# Side-chain requirements of a minibinder against an IPExxxVDY family protein

The target was an IPExxxVDY family protein from Bacteroidota, and the sequence used may represent a single domain of it.

Target sequence: MVTRHKINTDFYDDTFSLVAIHSSLEDHSMVFMLNNFLKTGFKRKRKDLILTEAISFPIYDWEDSTHDRYWTCMVNSCEIEESYNANDLFGSEVGISKHHLIPEYKEADFFLKIEQDGTFYEEEVIRQVSSIPQVITAYSINSKELNSIENIIY

The starting binder was a 78-residue minibinder: SIKEAIFELMMDMQALFQPYEEEREEREKDEEEEEEEREEKERFYSALGRAFNLLQNGNNEDALEILRELFEAFFGGQ

Predicted structure:
Amino acid sequence: MVTRHKINTDFYDDTFSLVAIHSSLEDHSMVFMLNNFLKTGFKRKRKDLILTEAISFPIYDWEDSTHDRYWTCMVNSCEIEESYNANDLFGSEVGISKHHLIPEYKEADFFLKIEQDGTFYEEEVIRQVSSIPQVITAYSINSKELNSIENIIY
Amino acid sequence: SIKEAIFELMMDMQALFQPYEEEREEREKDEEEEEEEREEKERFYSALGRAFNLLQNGNNEDALEILRELFEAFFGGQ
Repeated sequence: MVTRHKINTDFYDDTFSLVAIHSSLEDHSMVFMLNNFLKTGFKRKRKDLILTEAISFPIYDWEDSTHDRYWTCMVNSCEIEESYNANDLFGSEVGISKHHLIPEYKEADFFLKIEQDGTFYEEEVIRQVSSIPQVITAYSINSKELNSIENIIY
Repeated sequence: SIKEAIFELMMDMQALFQPYEEEREEREKDEEEEEEEREEKERFYSALGRAFNLLQNGNNEDALEILRELFEAFFGGQ
């Protein structure tokens, strides 16, 4: 293996687990709770995840070199003001449109992308996340079934 | 916003506490030392929880005071 960061379908298909989280918490509160309950060290990345110049999502990451772990917490929705008109004469509307990082799971508020070597105890992590106040539910997602996987491989 | 900045400070403290604990976990320890470290860990995360609740209730200054005291107690030699 020359490098773990080269574009490669084997690397892409086998390198992470994905957990969906349903909660009404704001992103910084959710991440604080993750750090406090799971003893993680998430911090806000300097750059948001950008799909287009108008559509971006906050992301937080945690690089744990001691245990060879790299975890990412991502917000699934972004609301923006848009005008949709080929002709501005009568239909220039300023509306709120909602965009999703993973549209297949619009009901999920956050995702945990989990990249690590060695054993990952998925059921335990889901149980810990589910115990956080104001978390409604958390569950594993089969990332291989997502059409939108490119949105989270950046 | 001031609330968001305080949240980032709390996350920074959480991230600082991890390497601190990892260094201590690698030492050989007796039962008394293990209990002291467990109590210290509980104090750290409990204090952050109190600060979070104050912040959610709009008591930014009280939350900051907890964070200041916590920083001095755990990282105040830097």

The site on the target comprised a helical face (H28, S29, V31, F32, M33, N35, N36), strand residues Y60, W62 and D64, and loop residues K39 to K43, T66 and H67. Two binder helices lay against it. Each mutation was made in the best binder so far, termed the working design. All structures and effects were computed by comparing predicted interfaces, and none was measured.

## 1. K to A at position 41

For binding to the target, K to A at position 41 was predicted to be neutral. The lysine, in the binder's second helix, had rested against target K39, whereas alanine made no consistent contact. This meeting of two lysines apparently contributed little, and the starting binder remained the working design.

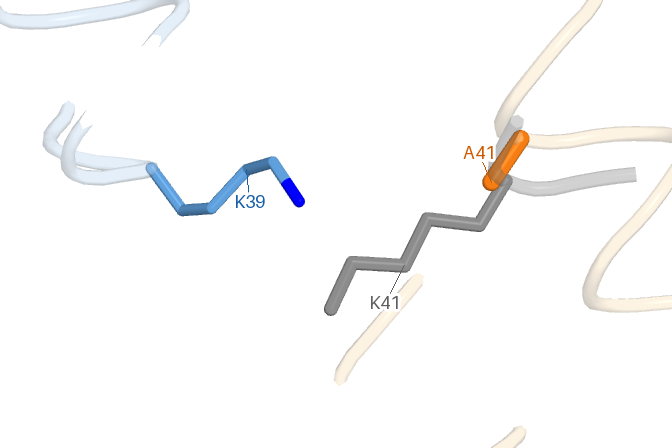
K to A at position 41 beside target K39, with the old side chain in gray, the new in orange and target residues in blue. These views use one predicted model apiece and draw its polar contacts as dashes; only those that persist from model to model count as bonds in the text.

## 2. E to M at position 22

The binder bearing E to M at position 22 was predicted to engage the target about as tightly as the working design. In the first helix, methionine removed a negative charge from near target D64 and lay against target T66 and H67. Neither change brought a net benefit, and glutamate stayed.

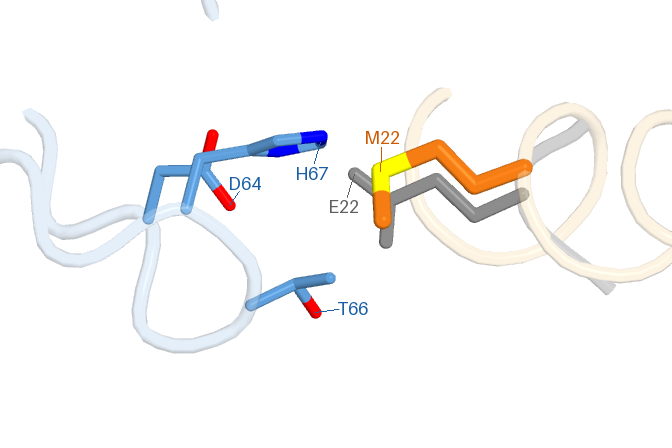
E to M at position 22, with target D64, T66 and H67.

## 3. Q to H at position 14

If tested, Q to H at position 14 would be expected to fall far behind the working design. This first-helix glutamine had packed against target F32 and N35, hydrogen bonding to N35 and the F32 backbone. The histidine variant could not be placed reliably and was discarded. A rigid ring probably could not reproduce the amide's bonding geometry.

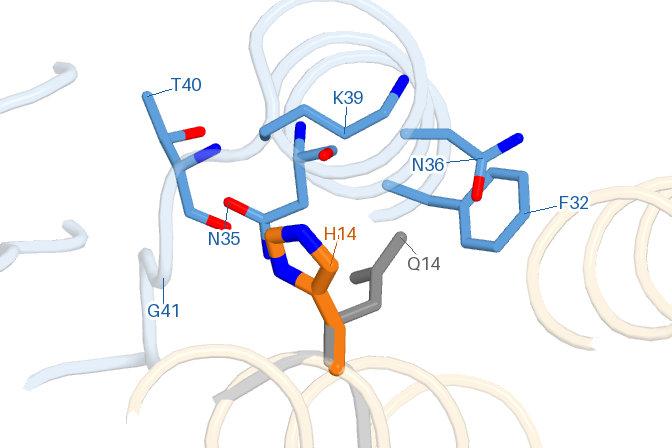
Q to H at position 14, overlaid on the earlier pose, with target F32, N35, N36 and K39 to G41.

## 4. F to L at position 52

F to L at position 52 was predicted to be strongly detrimental to binding. From the second helix, phenylalanine had covered target S29, F32 and M33, but with leucine no dependable binding arrangement emerged. Hydrophobicity alone seemed insufficient for a patch suited to a broad, flat ring, and phenylalanine was retained.

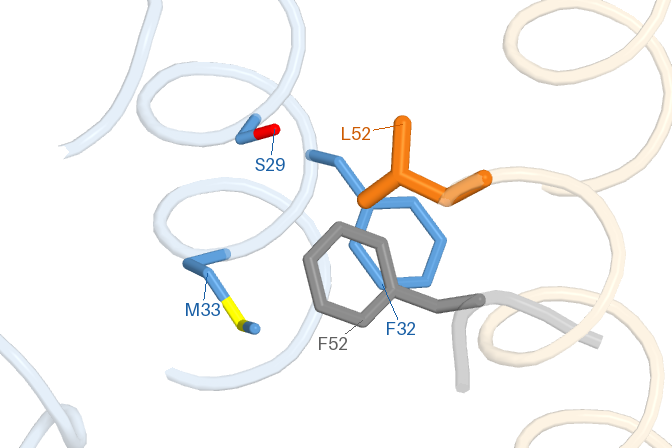
F to L at position 52, with target S29, F32 and M33.

## 5. Q to L at position 18

With Q to L at position 18, the binder was predicted to engage the target far more tightly than the working design did. The first-helix glutamine had packed against target T40 and W62 and hydrogen bonded to W62 and the K39 backbone. Leucine kept the packing without those bonds, suggesting that burying a nonpolar group beside the tryptophan was worth more than satisfying an amide. This became the working design.

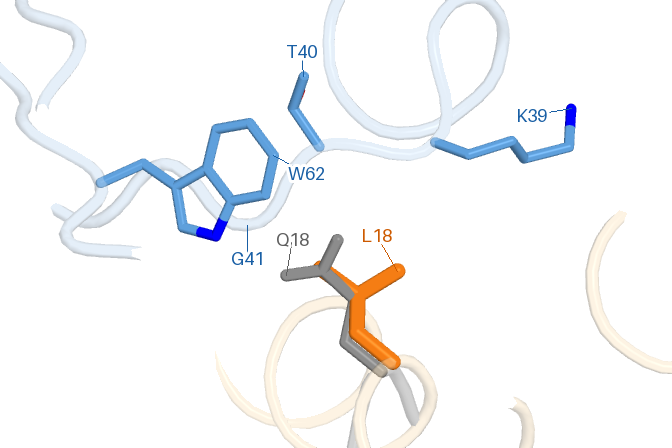
Q to L at position 18, with target K39, T40, G41 and W62.

## 6. E to Q at position 22

In a test, E to Q at position 22 should come out behind the working design, according to the prediction. Binder E22 now touched and hydrogen bonded to target T66. Glutamine still touched T66 but bonded to target H67 instead, while binder Q14 and the backbone of binder Y45 lost hydrogen bonds to target N36. Since uncharged methionine had been tolerated earlier, these distant losses seemed a likelier cause than the missing charge. The mutation was rejected.

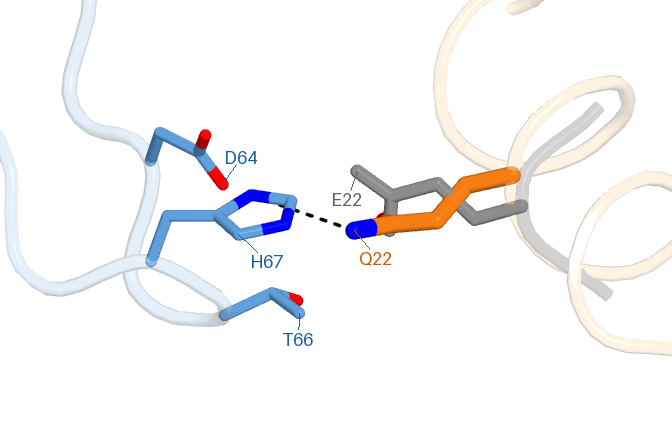
E to Q at position 22, with target D64, T66 and H67.

## 7. Q to E at position 14

For binding, Q to E at position 14 was computed to be highly detrimental. Glutamine had been hydrogen bonding to target N35, N36 and the F32 backbone, and the glutamate variant had no credible placement. Although similar in shape, a carboxylate cannot donate to a backbone carbonyl and is costly to bury. Together with histidine, this suggested a need for the neutral amide, which was kept.

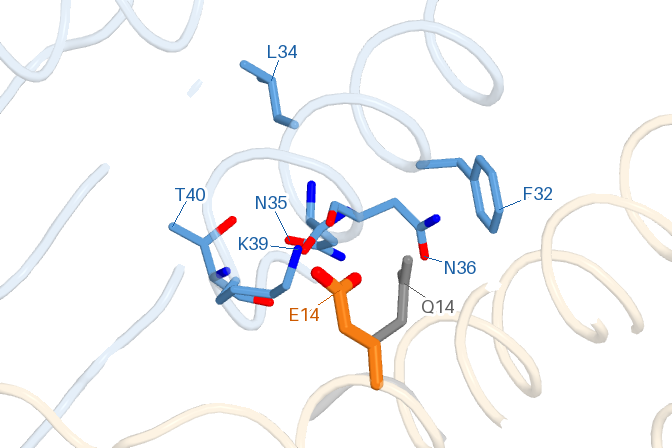
Q to E at position 14, overlaid on the earlier pose, with target F32, L34 to N36, K39 and T40.

## 8. L to M at position 48

The binder carrying L to M at position 48 was predicted to hold the target more tightly than the working design. Both residues packed from the second helix onto target F32, and a salt bridge between binder D12 and target K43 disappeared. The contacts did not explain the gain, though flexible methionine may have fitted the ring more closely. The mutation joined L18 in the working design.

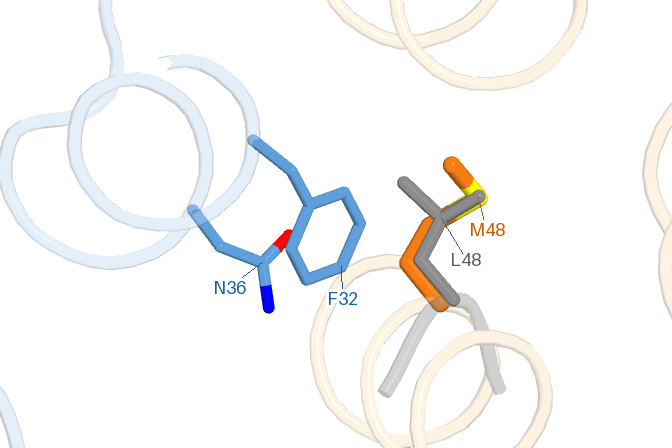
L to M at position 48, with target F32 and N36.

## 9. M to R at position 48

If tested, M to R at position 48 would be expected to trail the working design. Arginine still reached target F32, but binder Q14 lost its packing and backbone bond there, along with its hydrogen bond to target N35. The bulky charged group may have disturbed this network. New contacts, including a salt bridge from binder E8 to target R44, did not compensate, and methionine stayed.

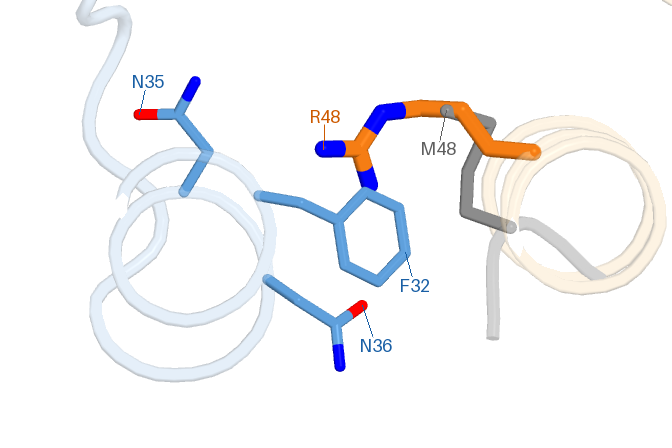
M to R at position 48, with target F32, N35 and N36.

## 10. F to Y at position 52

The predicted effect of F to Y at position 52 on binding was neutral. Tyrosine preserved the packing against target S29, F32 and M33 and added a hydrogen bond to S29. The shared aromatic ring appeared to be what mattered, the hydroxyl's bond perhaps only repaying its lost hydration. The working design kept phenylalanine.

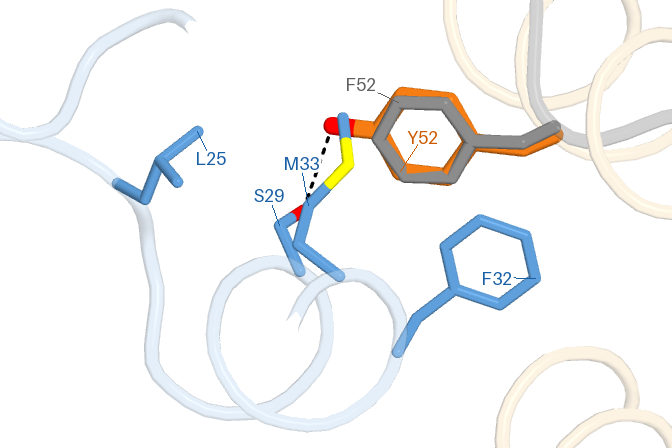
F to Y at position 52, with target L25, S29, F32 and M33.

## 11. M to I at position 11

A binder with M to I at position 11 was modelled as engaging the target about as tightly as the working design. Methionine had extended from the first helix to target V31 and Y60. The shorter, branched isoleucine kept V31 and exchanged Y60 for target H28 and F32. The trade seemed even and was not adopted.

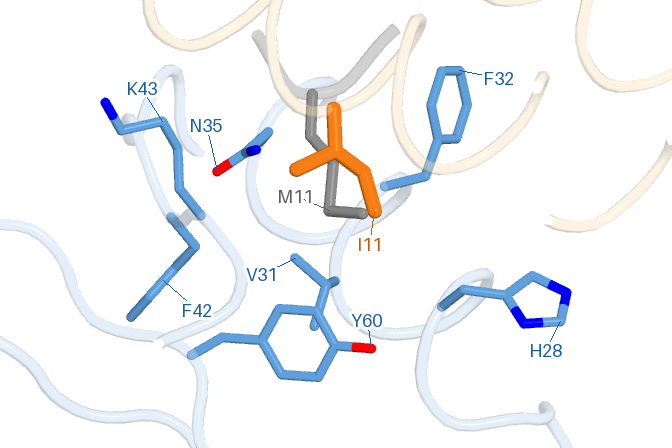
M to I at position 11, with target residues including H28, V31, F32 and Y60.

## 12. D to E at position 12

On testing, D to E at position 12 would be expected to finish level with the working design. The first-helix aspartate had only grazed target K43, whereas the longer glutamate packed against it and formed a salt bridge. Water may have offset the value of this ion pair, and aspartate remained.

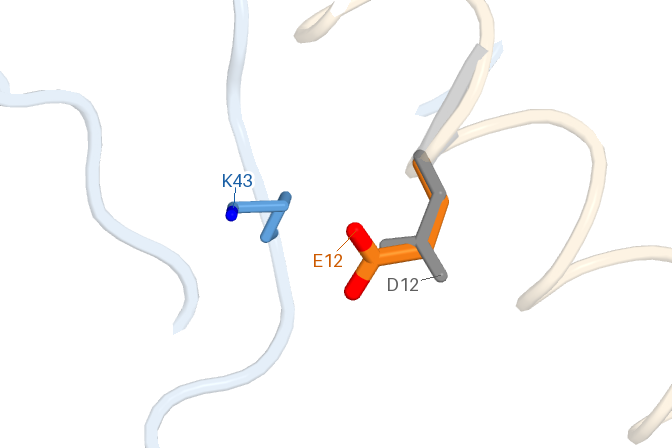
D to E at position 12, with target K43.

## 13. L to R at position 18

L to R at position 18 was predicted to be severely detrimental to binding. Like leucine, arginine packed against target T40 and W62. It also hydrogen bonded to the target K39 backbone and formed a salt bridge with target D64, but approached the like charge of target R69. As with glutamine, polar bonds apparently could not replace nonpolar burial, and repulsion may have added to the cost. Leucine was retained.

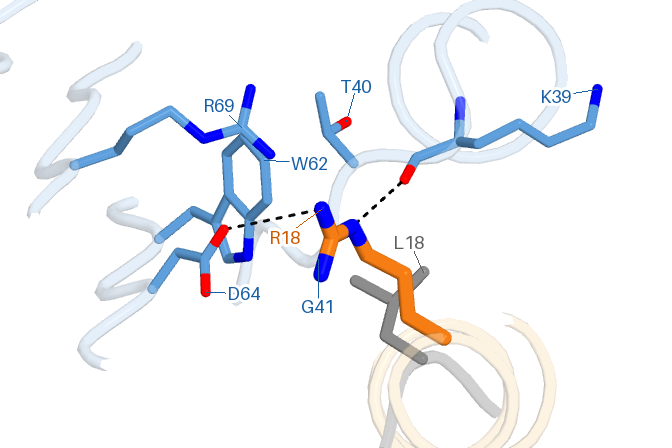
L to R at position 18, with target K39 to G41, W62, D64 and R69.

## 14. E to Y at position 4

The binder bearing E to Y at position 4 was predicted to match the working design in affinity. Near the start of the first helix, glutamate and tyrosine each lay against target H28. Tolerance of such different side chains suggested a peripheral contact, and the working design was unchanged.

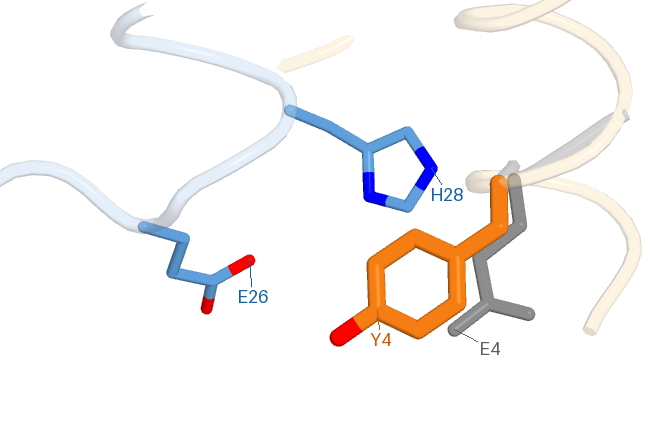
E to Y at position 4, with target E26 and H28.

## 15. Y to D at position 45

If tested, Y to D at position 45 would be expected to rank behind the working design. The second-helix tyrosine had packed against target N36 and K39, its backbone hydrogen bonding to N36. Aspartate exchanged all this for a salt bridge with K39, and binder Q14 also lost its bond to N36. Broad coverage seemed more valuable than charge pairing, so tyrosine stayed.

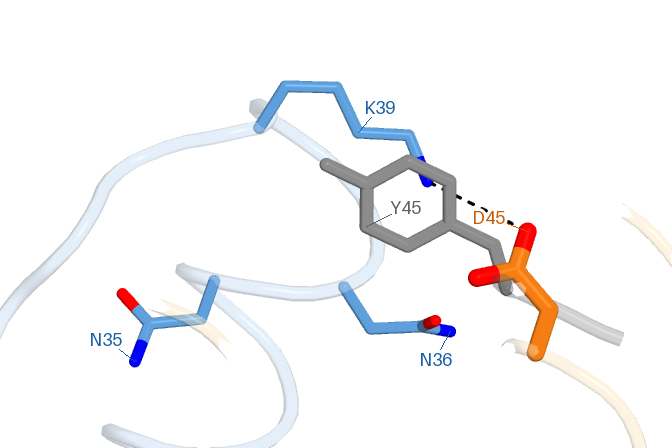
Y to D at position 45, with target N35, N36 and K39.

## 16. M to Q at position 10

For binding to the target, M to Q at position 10 was predicted to be very damaging. Methionine had packed from the first helix onto target F32, and the glutamine variant found no convincing position on the target. The two are similar in length, which pointed to polarity beside the ring as the likely problem. Methionine was kept.

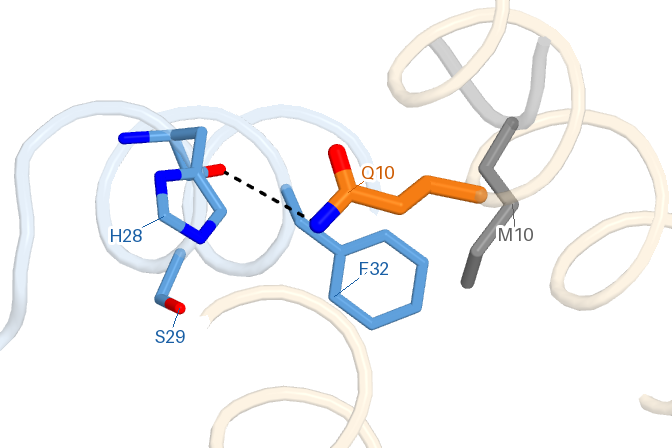
M to Q at position 10, with target H28, S29 and F32.

## 17. F to I at position 52

The binder with F to I at position 52 was predicted to engage the target far less tightly than the working design. Phenylalanine had spanned target S29, F32 and M33, while isoleucine left the complex without a reliable arrangement and was rejected. With leucine also failing and tyrosine tolerated, an aromatic ring appeared necessary.

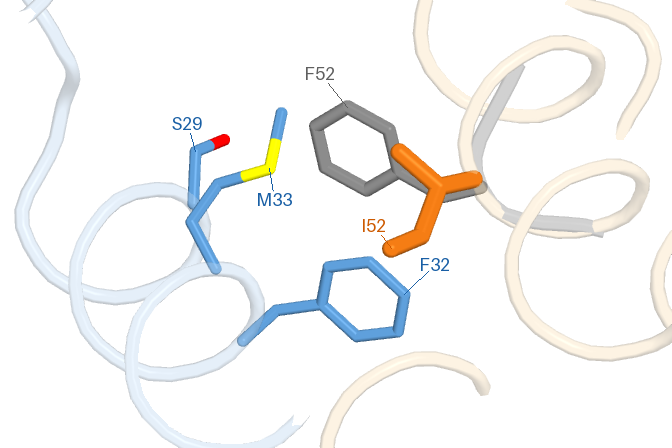
F to I at position 52, overlaid on the earlier pose, with target S29, F32 and M33.

## 18. M to E at position 11

Put to a test, M to E at position 11 would be expected to draw level with the working design. Glutamate preserved methionine's packing against target V31 and Y60, reached target K43, and hydrogen bonded to target H28 and the R44 backbone. Those polar partners may have offset the cost of its charge. The mutation was not carried forward.

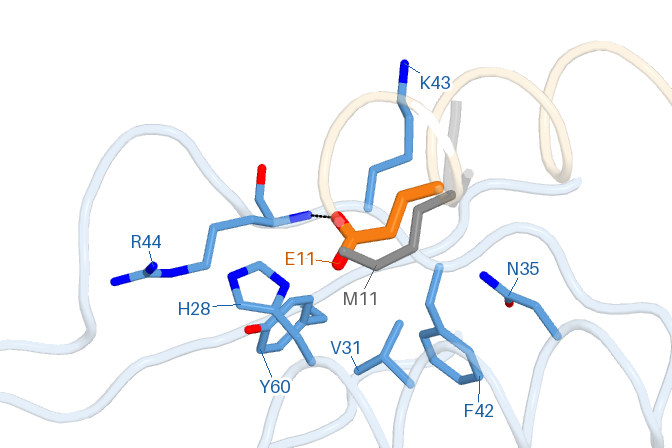
M to E at position 11, with target residues including H28, V31, K43, R44 and Y60.

## What the target wanted from a binder

The best design combined Q to L at position 18 with L to M at position 48. Its interface was modelled with confidence, and its predicted binding was far better than that of the starting binder.

Final sequence: SIKEAIFELMMDMQALFLPYEEEREEREKDEEEEEEEREEKERFYSAMGRAFNLLQNGNNEDALEILRELFEAFFGGQ

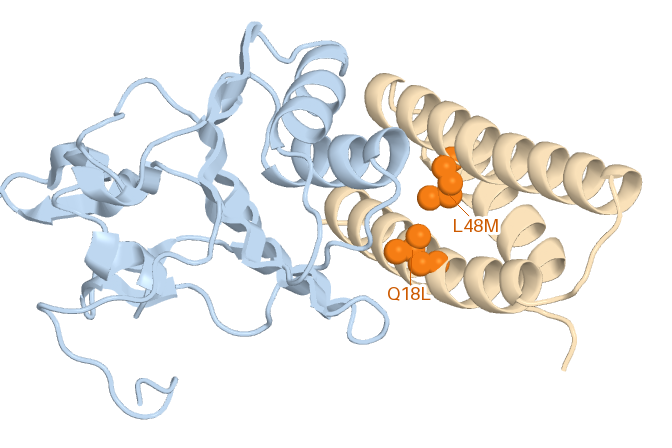
The final complex, with the target in pale blue, the binder in pale orange and the mutated side chains as orange spheres.

The predictions favored a binder built around target F32, with methionine at binder positions 10 and 48 and an aromatic ring, F or Y, at position 52. Binder position 14 called for glutamine, whose amide bonded to target N35, N36 and the F32 backbone. Leucine was preferred at binder position 18, against target T40 and W62, and tyrosine at 45, across target N36 and K39.

Binder positions 4, 11, 12 and 41 tolerated the substitutions tried without gaining from them, while position 22 accepted methionine in the starting binder but not glutamine later. The predictions argued against polar or charged replacements at 10, 18 and 48, aliphatic residues at 52, histidine or glutamate at 14, and aspartate at 45. Above all, they favored preserving nonpolar packing and the bonds of binder Q14 over adding salt bridges.